A helical minibinder against an HNH nuclease domain

The starting design was an 88-residue minibinder whose three helices lay against its target, an HNH nuclease domain-containing protein from Alphaproteobacteria. All structures and affinities described here were predicted by computation, and none was measured.

The target sequence was: MGVYTFGDAADIVHGRIGGRKAFPKKLKQDLIALHGSRDAITHTLLPEACLQIDHRIPYEISGDDGSFDPSLFMLLDASSNRQKSWACEHCPNFSGARSPDFCKSCFWAFPEHYTHICGEPCRRIDLIWSGQETLIYDHLAQQAVNDGISLADLIKRKLNE

The starting binder was: QSLMSSAEIAAAIRELREEFLRRAEEIAQRYRETGDAEQAFRELDALQIEYEERAIALAMLSDDVEEENNEVFAATKDFRRELLRQQQ

This is the structural model for those sequences.
């Protein structure tokens, strides 16, 4: 019978249905001390007023243990928060098993180190060419421009040769 | 210095929260009448974006409003996810 009644909107806004707890002011201060006043997804420095606190793993998946341990939270601007919300709401884990362990390796919860984005496997490596190595980088970058592809695609192509 | 007093900022936040509640209830009532979930999601998304812009502008005037803004942002998320849950 699951007829939705939006009389619940007032209950949700007043916290009577959602069950989320208000975040203490100290939590935001701790997050800023740990990470700077920046969006966790884009790394953009922003005024503190533009940053929202969100659970790294969605509240609907892991709940709230009441500790407000900063390692469980992240700072997001409004746009990043909406993007994360959309991604998580469309994730098979969110509609399915709701395993917290699944989210522990996901980009959206832990953008610092991840192996998938909402279940899509990915592997990231950051490469630095230094000193004389920059000549190799410059050659590859020019070749990528000449070929009309990204440098990353060129490198992957060369590794498959 | 701020051009608005702390009391004026607090009143503006309360008015914004009350406006959000009223407009969300209007969206809920239209959904009850029509069953059009896609329209309800579109209206909620637009409402959320407008509230975020207005709430952020007020939060830049006073540190005292931050907790209220955070609760509104969380409640907005809860509302949308409850609608999503109802959709099956």
């Amino acid at each position: 019978m699951g007829v939705y009644t939006f009389g619940d909107a007032a209950d949700i806004v007043h916290g009577r249905i959602g069950g989320r707890k208000a975040f203490p002011k100290k939590l935001k201060q701790d997050l800023i001390a740990l990470h700077g006043s920046r969006d966790a997804i884009t790394h953009t420095l922003l005024p503190e007023a533009c940053l929202q606190i969100d659970h790294r793993i969605p509240y609907e998946i892991s709940g709230d243990d009441g500790s407000f341990d900063p390692s469980l939270f992240m700072l997001l601007d409004a746009s990043s928060n909406r993007q994360k919300s959309w991604a998580c709401e469309h994730c098979p884990n969110f509609s399915g098993a709701r395993s917290p362990d699944f989210c522990k390796s996901c980009f959206w919860a832990f953008p610092e180190h991840y192996t998938h984005i909402c279940g899509e496997p990915c592997r990231r490596i950051d490469l630095i060419w230094s000193g004389q190595e920059t000549l190799i980088y410059d050659h590859l970058a020019q070749q990528a421009v000449n070929d009309g592809i990204s440098l990353a695609d060129l490198i992957k192509r060369k590794l498959n040769e | 210095q701020s051009l608005m007093s702390s009391a004026e900022i607090a009143a503006a936040i309360r008015e914004l929260r009350e406006e959000f509640l009223r407009r969300a209830e209007e969206i809920a009532q239209r959904y009850r009448e029509t069953g059009d979930a896609e329209q309800a999601f579109r209206e909620l998304d637009a409402l959320q974006i407008e509230y975020e812009e207005r709430a952020i502008a007020l939060a830049m005037l006073s540190d005292d409003v931050e907790e209220e803004n955070n609760e509104v942002f969380a409640a907005t998320k809860d509302f949308r996810r409850e609608l999503l849950r109802q959709q099956q």

The binder's first helix rested on a nonpolar patch around target F6 and V13. Its second covered target P47, A49 and C50 and formed a salt bridge with target R82. The third supplied most of the charged contacts: binder E66 paired with target K28, binder K77 with target D54, and binder D78 with target R20, while binder R80 and R81 both reached target E89. Each variant was made from, and compared with, the best design so far, called the parent. All edits were to the binder.

The first variant combined K77G and L84I, and predicted affinity decreased. Besides its salt bridge, binder K77 had hydrogen-bonded to target N81, and binder L84 had lain against target E89. The variant could not be placed reliably on the target. Glycine removes the charge and tends to loosen a helix, but its effect could not be separated from that of the isoleucine.

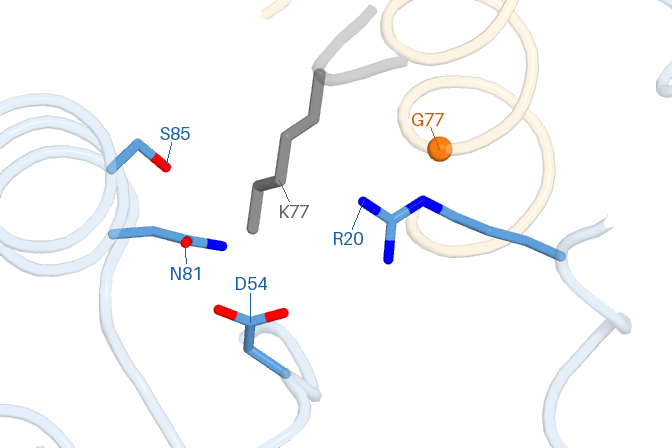
K77G is overlaid on the parent's pose, with the old side chain in gray, the new residue in orange and target R20, D54, N81 and S85 in blue. Dashes in these pictures mark polar contacts in a single prediction; the discussion ignores those that don't recur across predictions.

R80M with E82W also lowered predicted affinity. Binder R80 had formed a salt bridge with target E89, whereas binder E82 had only grazed target I12. No dependable binding arrangement emerged. Methionine cannot keep the charge pair, and tryptophan adds bulk at the rim, so either edit may have contributed.

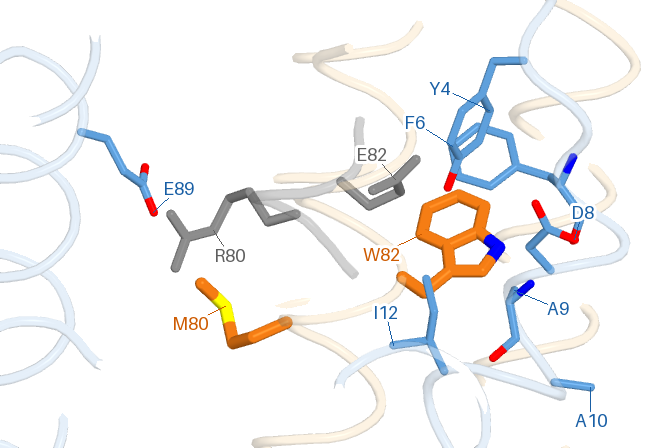
R80M and E82W are shown on the parent's pose, with target residues including F6, I12 and E89.

With K77H alone, predicted affinity decreased. The lysine had linked target D54 and N81, and without it the binder's position became uncertain. Histidine is shorter and mostly neutral, which suggested that this site needed lysine's reach, its charge or both.

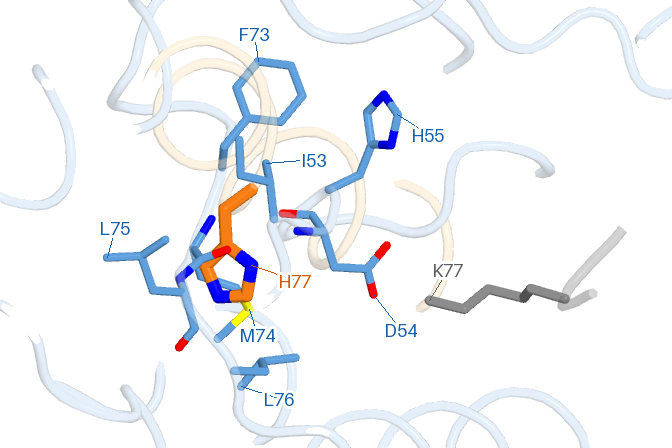
K77H is laid onto the parent's pose, with target residues including I53, D54 and H55.

Next came L83F, which increased predicted affinity. Both the leucine and the phenylalanine sat against target F6, but an aromatic ring plausibly offered that ring a broader surface. Elsewhere, binder D64 gained a salt bridge with target K25, and binder N69 a hydrogen bond to the backbone of target A49. Contacts from binder Y31 to target Y4 and from binder E52 to target A78 were lost, so the effect was not purely local. This variant became the parent.

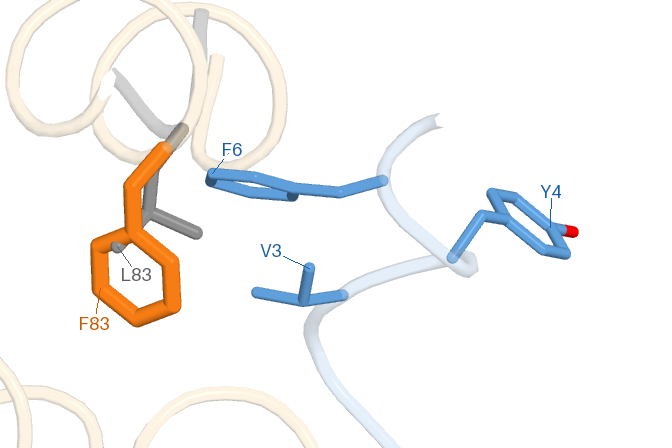
L83F is shown beside target V3, Y4 and F6.

Pairing E15Q with Q87A brought a large decrease in predicted affinity. Neither original residue had touched the target consistently, yet the variant had no reliable placement. The contacts did not explain this result.

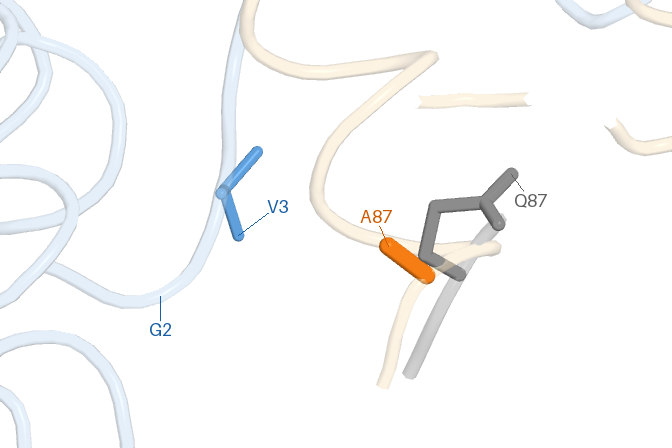
Q87A is shown with target G2 and V3.

After R81Q, predicted affinity fell sharply. Binder R81 had formed salt bridges with target E60 and E89 and a hydrogen bond with target S85, and the glutamine variant gave no trustworthy model of the complex. Glutamine can donate hydrogen bonds, but a shorter, neutral side chain was probably a poor partner for two carboxylates.

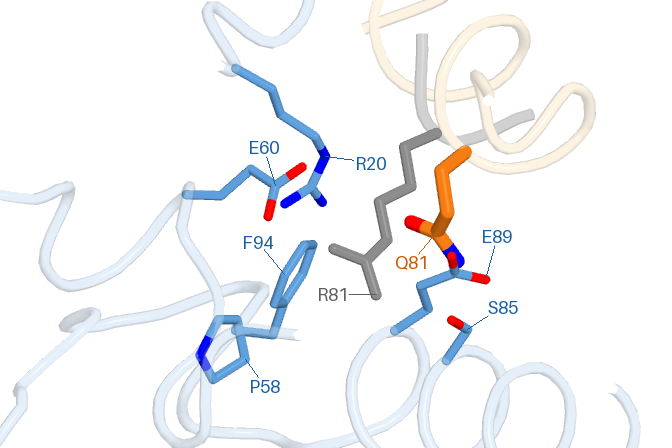
R81Q is overlaid on the parent's pose, with target residues including E60, S85 and E89.

D64F and L84I together decreased predicted affinity greatly. In the parent, binder D64 had reached from a loop to pair with target K25, and binder L84 had touched target E89. Where the variant sat was unclear. Phenylalanine cannot make that salt bridge, and isoleucine suits a helix less well than leucine, but neither edit was tested alone.

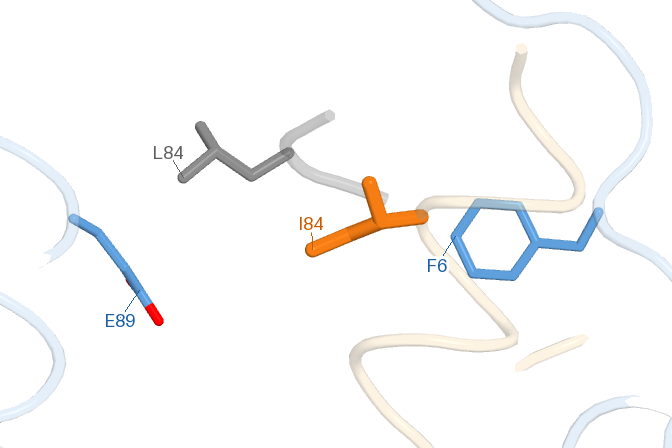
L84I appears on the parent's pose with target F6 and E89.

For E66D with Q87A, predicted affinity increased. Binder E66 had paired with target K28 while lying close to the negatively charged target E48. The shorter aspartate kept the salt bridge without that close approach, which may have eased repulsion. Binder A87 just brushed target Y4, and binder F79 lost its contact with target F6. Q87A had now appeared in both a loss and a gain, and its own share remained unknown. Both edits were carried forward.

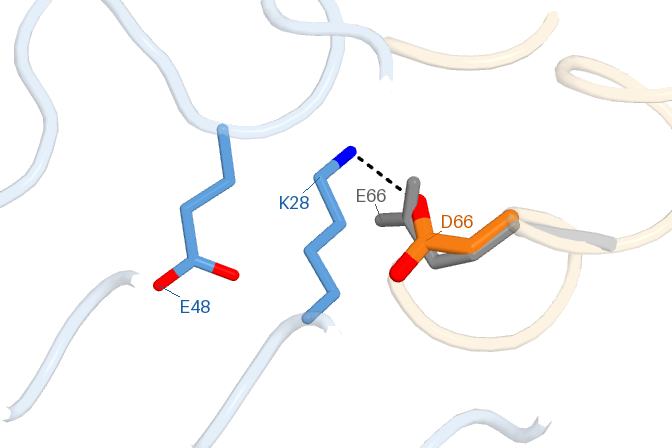
E66D is shown with target K28 and E48.

The variant carrying A28L and A59L showed a steep drop in predicted affinity. Binder A28 had only lightly touched target F6, as had binder A59 with target A49, and the leucine variant found no well-defined position. A light contact need not mean spare room, and one or both leucines may have crowded the interface or the binder's own helices.

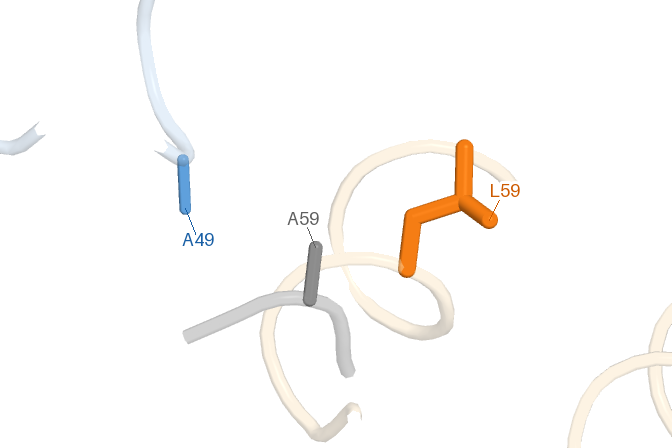
A59L is laid onto the parent's pose beside target A49.

Q88V, at the binder's C-terminus, decreased predicted affinity. Neither glutamine nor valine made a lasting contact there. The distant binder R17 lost its contact with target V13, but nothing at the edited site accounted for the change.

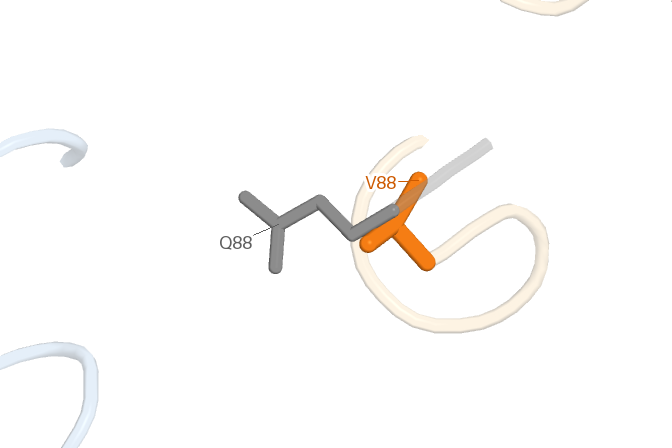
Q88V is shown with no target residue near enough to be drawn.

R81N caused a large decrease in predicted affinity. The arginine had engaged target E60, S85 and E89, and with asparagine the binder could not be positioned with confidence. Two neutral amides had now fared alike, supporting the inference that a long, positive side chain mattered here, even with the positive target R20 nearby.

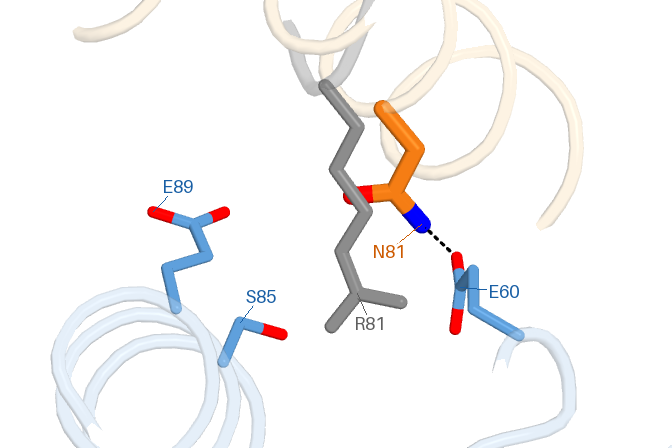
R81N is shown with target E60, S85 and E89.

With N69W, predicted affinity dropped steeply. Binder N69 had hydrogen-bonded to the backbone of target A49, while the tryptophan variant yielded no convincing pose. A broad, rigid ring may have been hard to fit against this stretch of backbone.

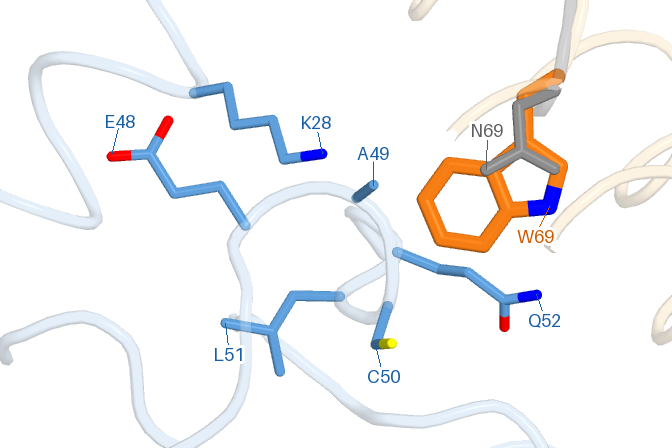
N69W is shown with target K28 and the stretch from E48 to Q52.

Combining R17F and F73N strongly decreased predicted affinity. Binder position 17 touched target V13 before and after. Binder F73 had spanned target Q52 and A78, whereas asparagine reached only Q52. New contacts between binder E67 and target K25 evidently did not compensate. Loss of the ring's packing was a plausible cause, although R17F could also have contributed.

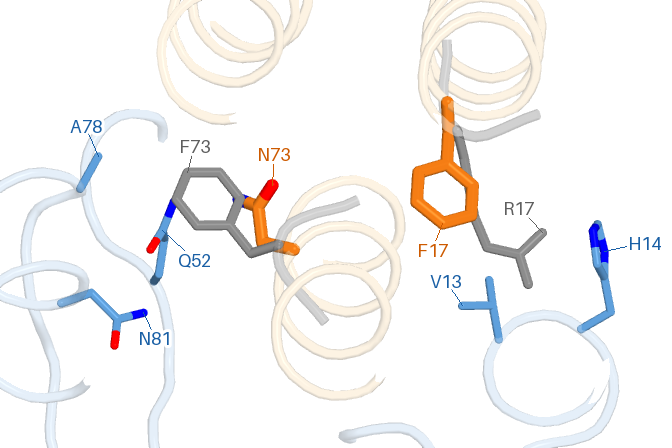
R17F and F73N are shown with target V13, H14, Q52, A78 and N81.

N69K raised predicted affinity. The lysine kept the hydrogen bond to the backbone of target A49 and added others to the backbone of target L51 and to target Q52. Its slender, flexible chain probably let the amino group reach several acceptors, outweighing its closeness to the positive target K28. Binder F79 also regained target F6, while binder N70 lost contact with target F23 and binder K77 came near the like-charged target R20. This variant became the parent.

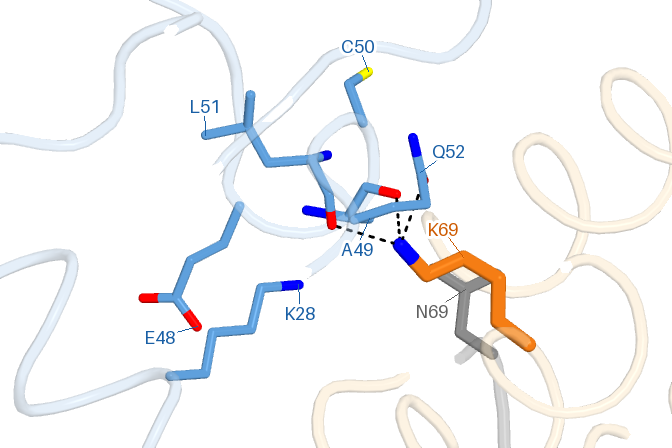
N69K is shown with target K28 and the stretch from E48 to Q52.

F83N together with Q86D led to a large fall in predicted affinity. Both original residues had rested on target F6, and the variant's placement was unreliable. Short polar or charged side chains would be expected to cover an aromatic ring poorly, though the two effects were not separated.

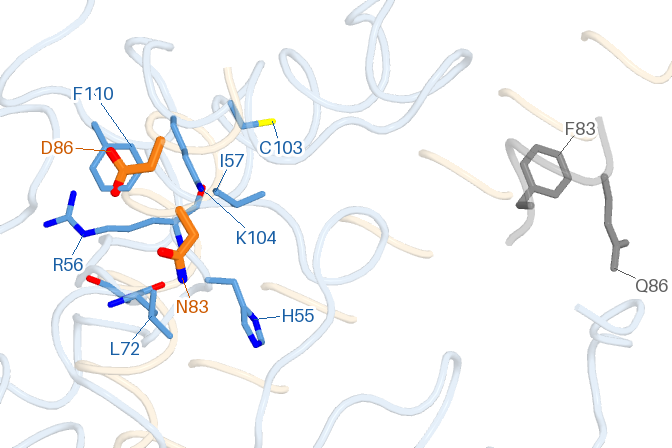
F83N and Q86D are overlaid on the parent's pose, with target residues including H55, R56, I57 and F110.

When E25D was paired with K77Q, predicted affinity decreased sharply. Binder E25 had lain against target F6, but the aspartate instead sat near the like-charged target D8. Binder Q77 hydrogen-bonded to target S85 in place of the lysine's links to target D54 and N81. The whole binder shifted, and its D66 no longer lay snugly against target K28. The result fitted the earlier losses at position 77, although E25D may have shared responsibility.

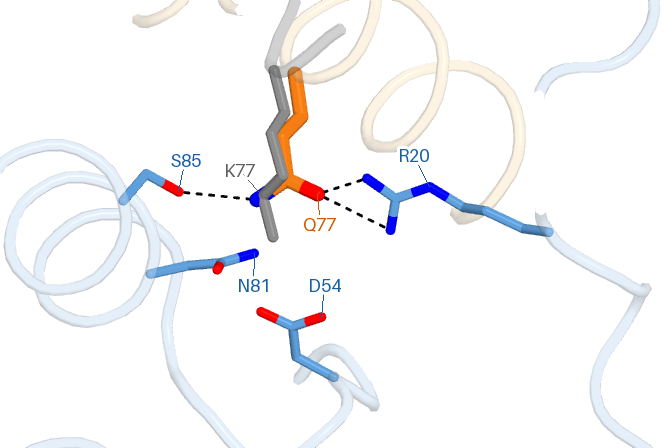
K77Q is shown with target R20, D54, N81 and S85.

The best design overall carried L83F, E66D, Q87A and N69K. Its predicted affinity was far higher than that of the starting design, and its interface was modelled with confidence.

Its sequence was: QSLMSSAEIAAAIRELREEFLRRAEEIAQRYRETGDAEQAFRELDALQIEYEERAIALAMLSDDVDEEKNEVFAATKDFRREFLRQAQ

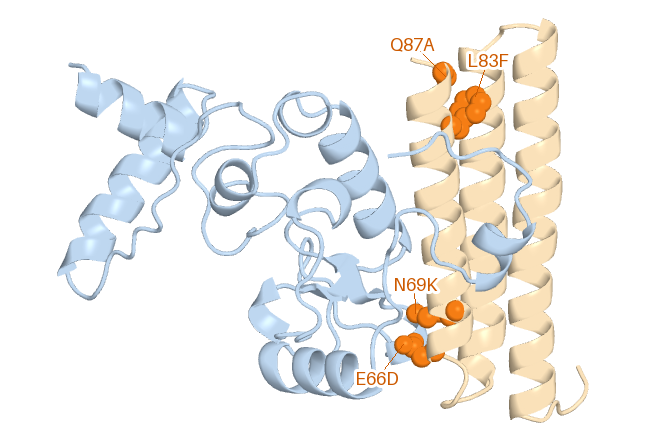
The final complex is shown with the target in pale blue, the binder in pale orange and the side chains that differ from the start as orange spheres.

Taken together, the predictions favored a binder whose third helix carried the interface with long, positive side chains: lysine at 77 for target D54 and N81, arginine at 81 for target E60, S85 and E89, and lysine at 69 for target Q52 and the neighboring backbone. They also favored an aromatic ring at binder position 83 against target F6. On the less certain evidence of paired edits, they preferred aspartate at 66, meeting target K28 while clearing target E48, along with phenylalanine at 73 and arginine at 80.

The predictions argued against shortening and neutralizing binder positions 77 and 81, and against a bulky ring at 69. More tentatively, they disfavored enlarging the binder's alanines at 28 and 59 together, or presenting short polar side chains to target F6.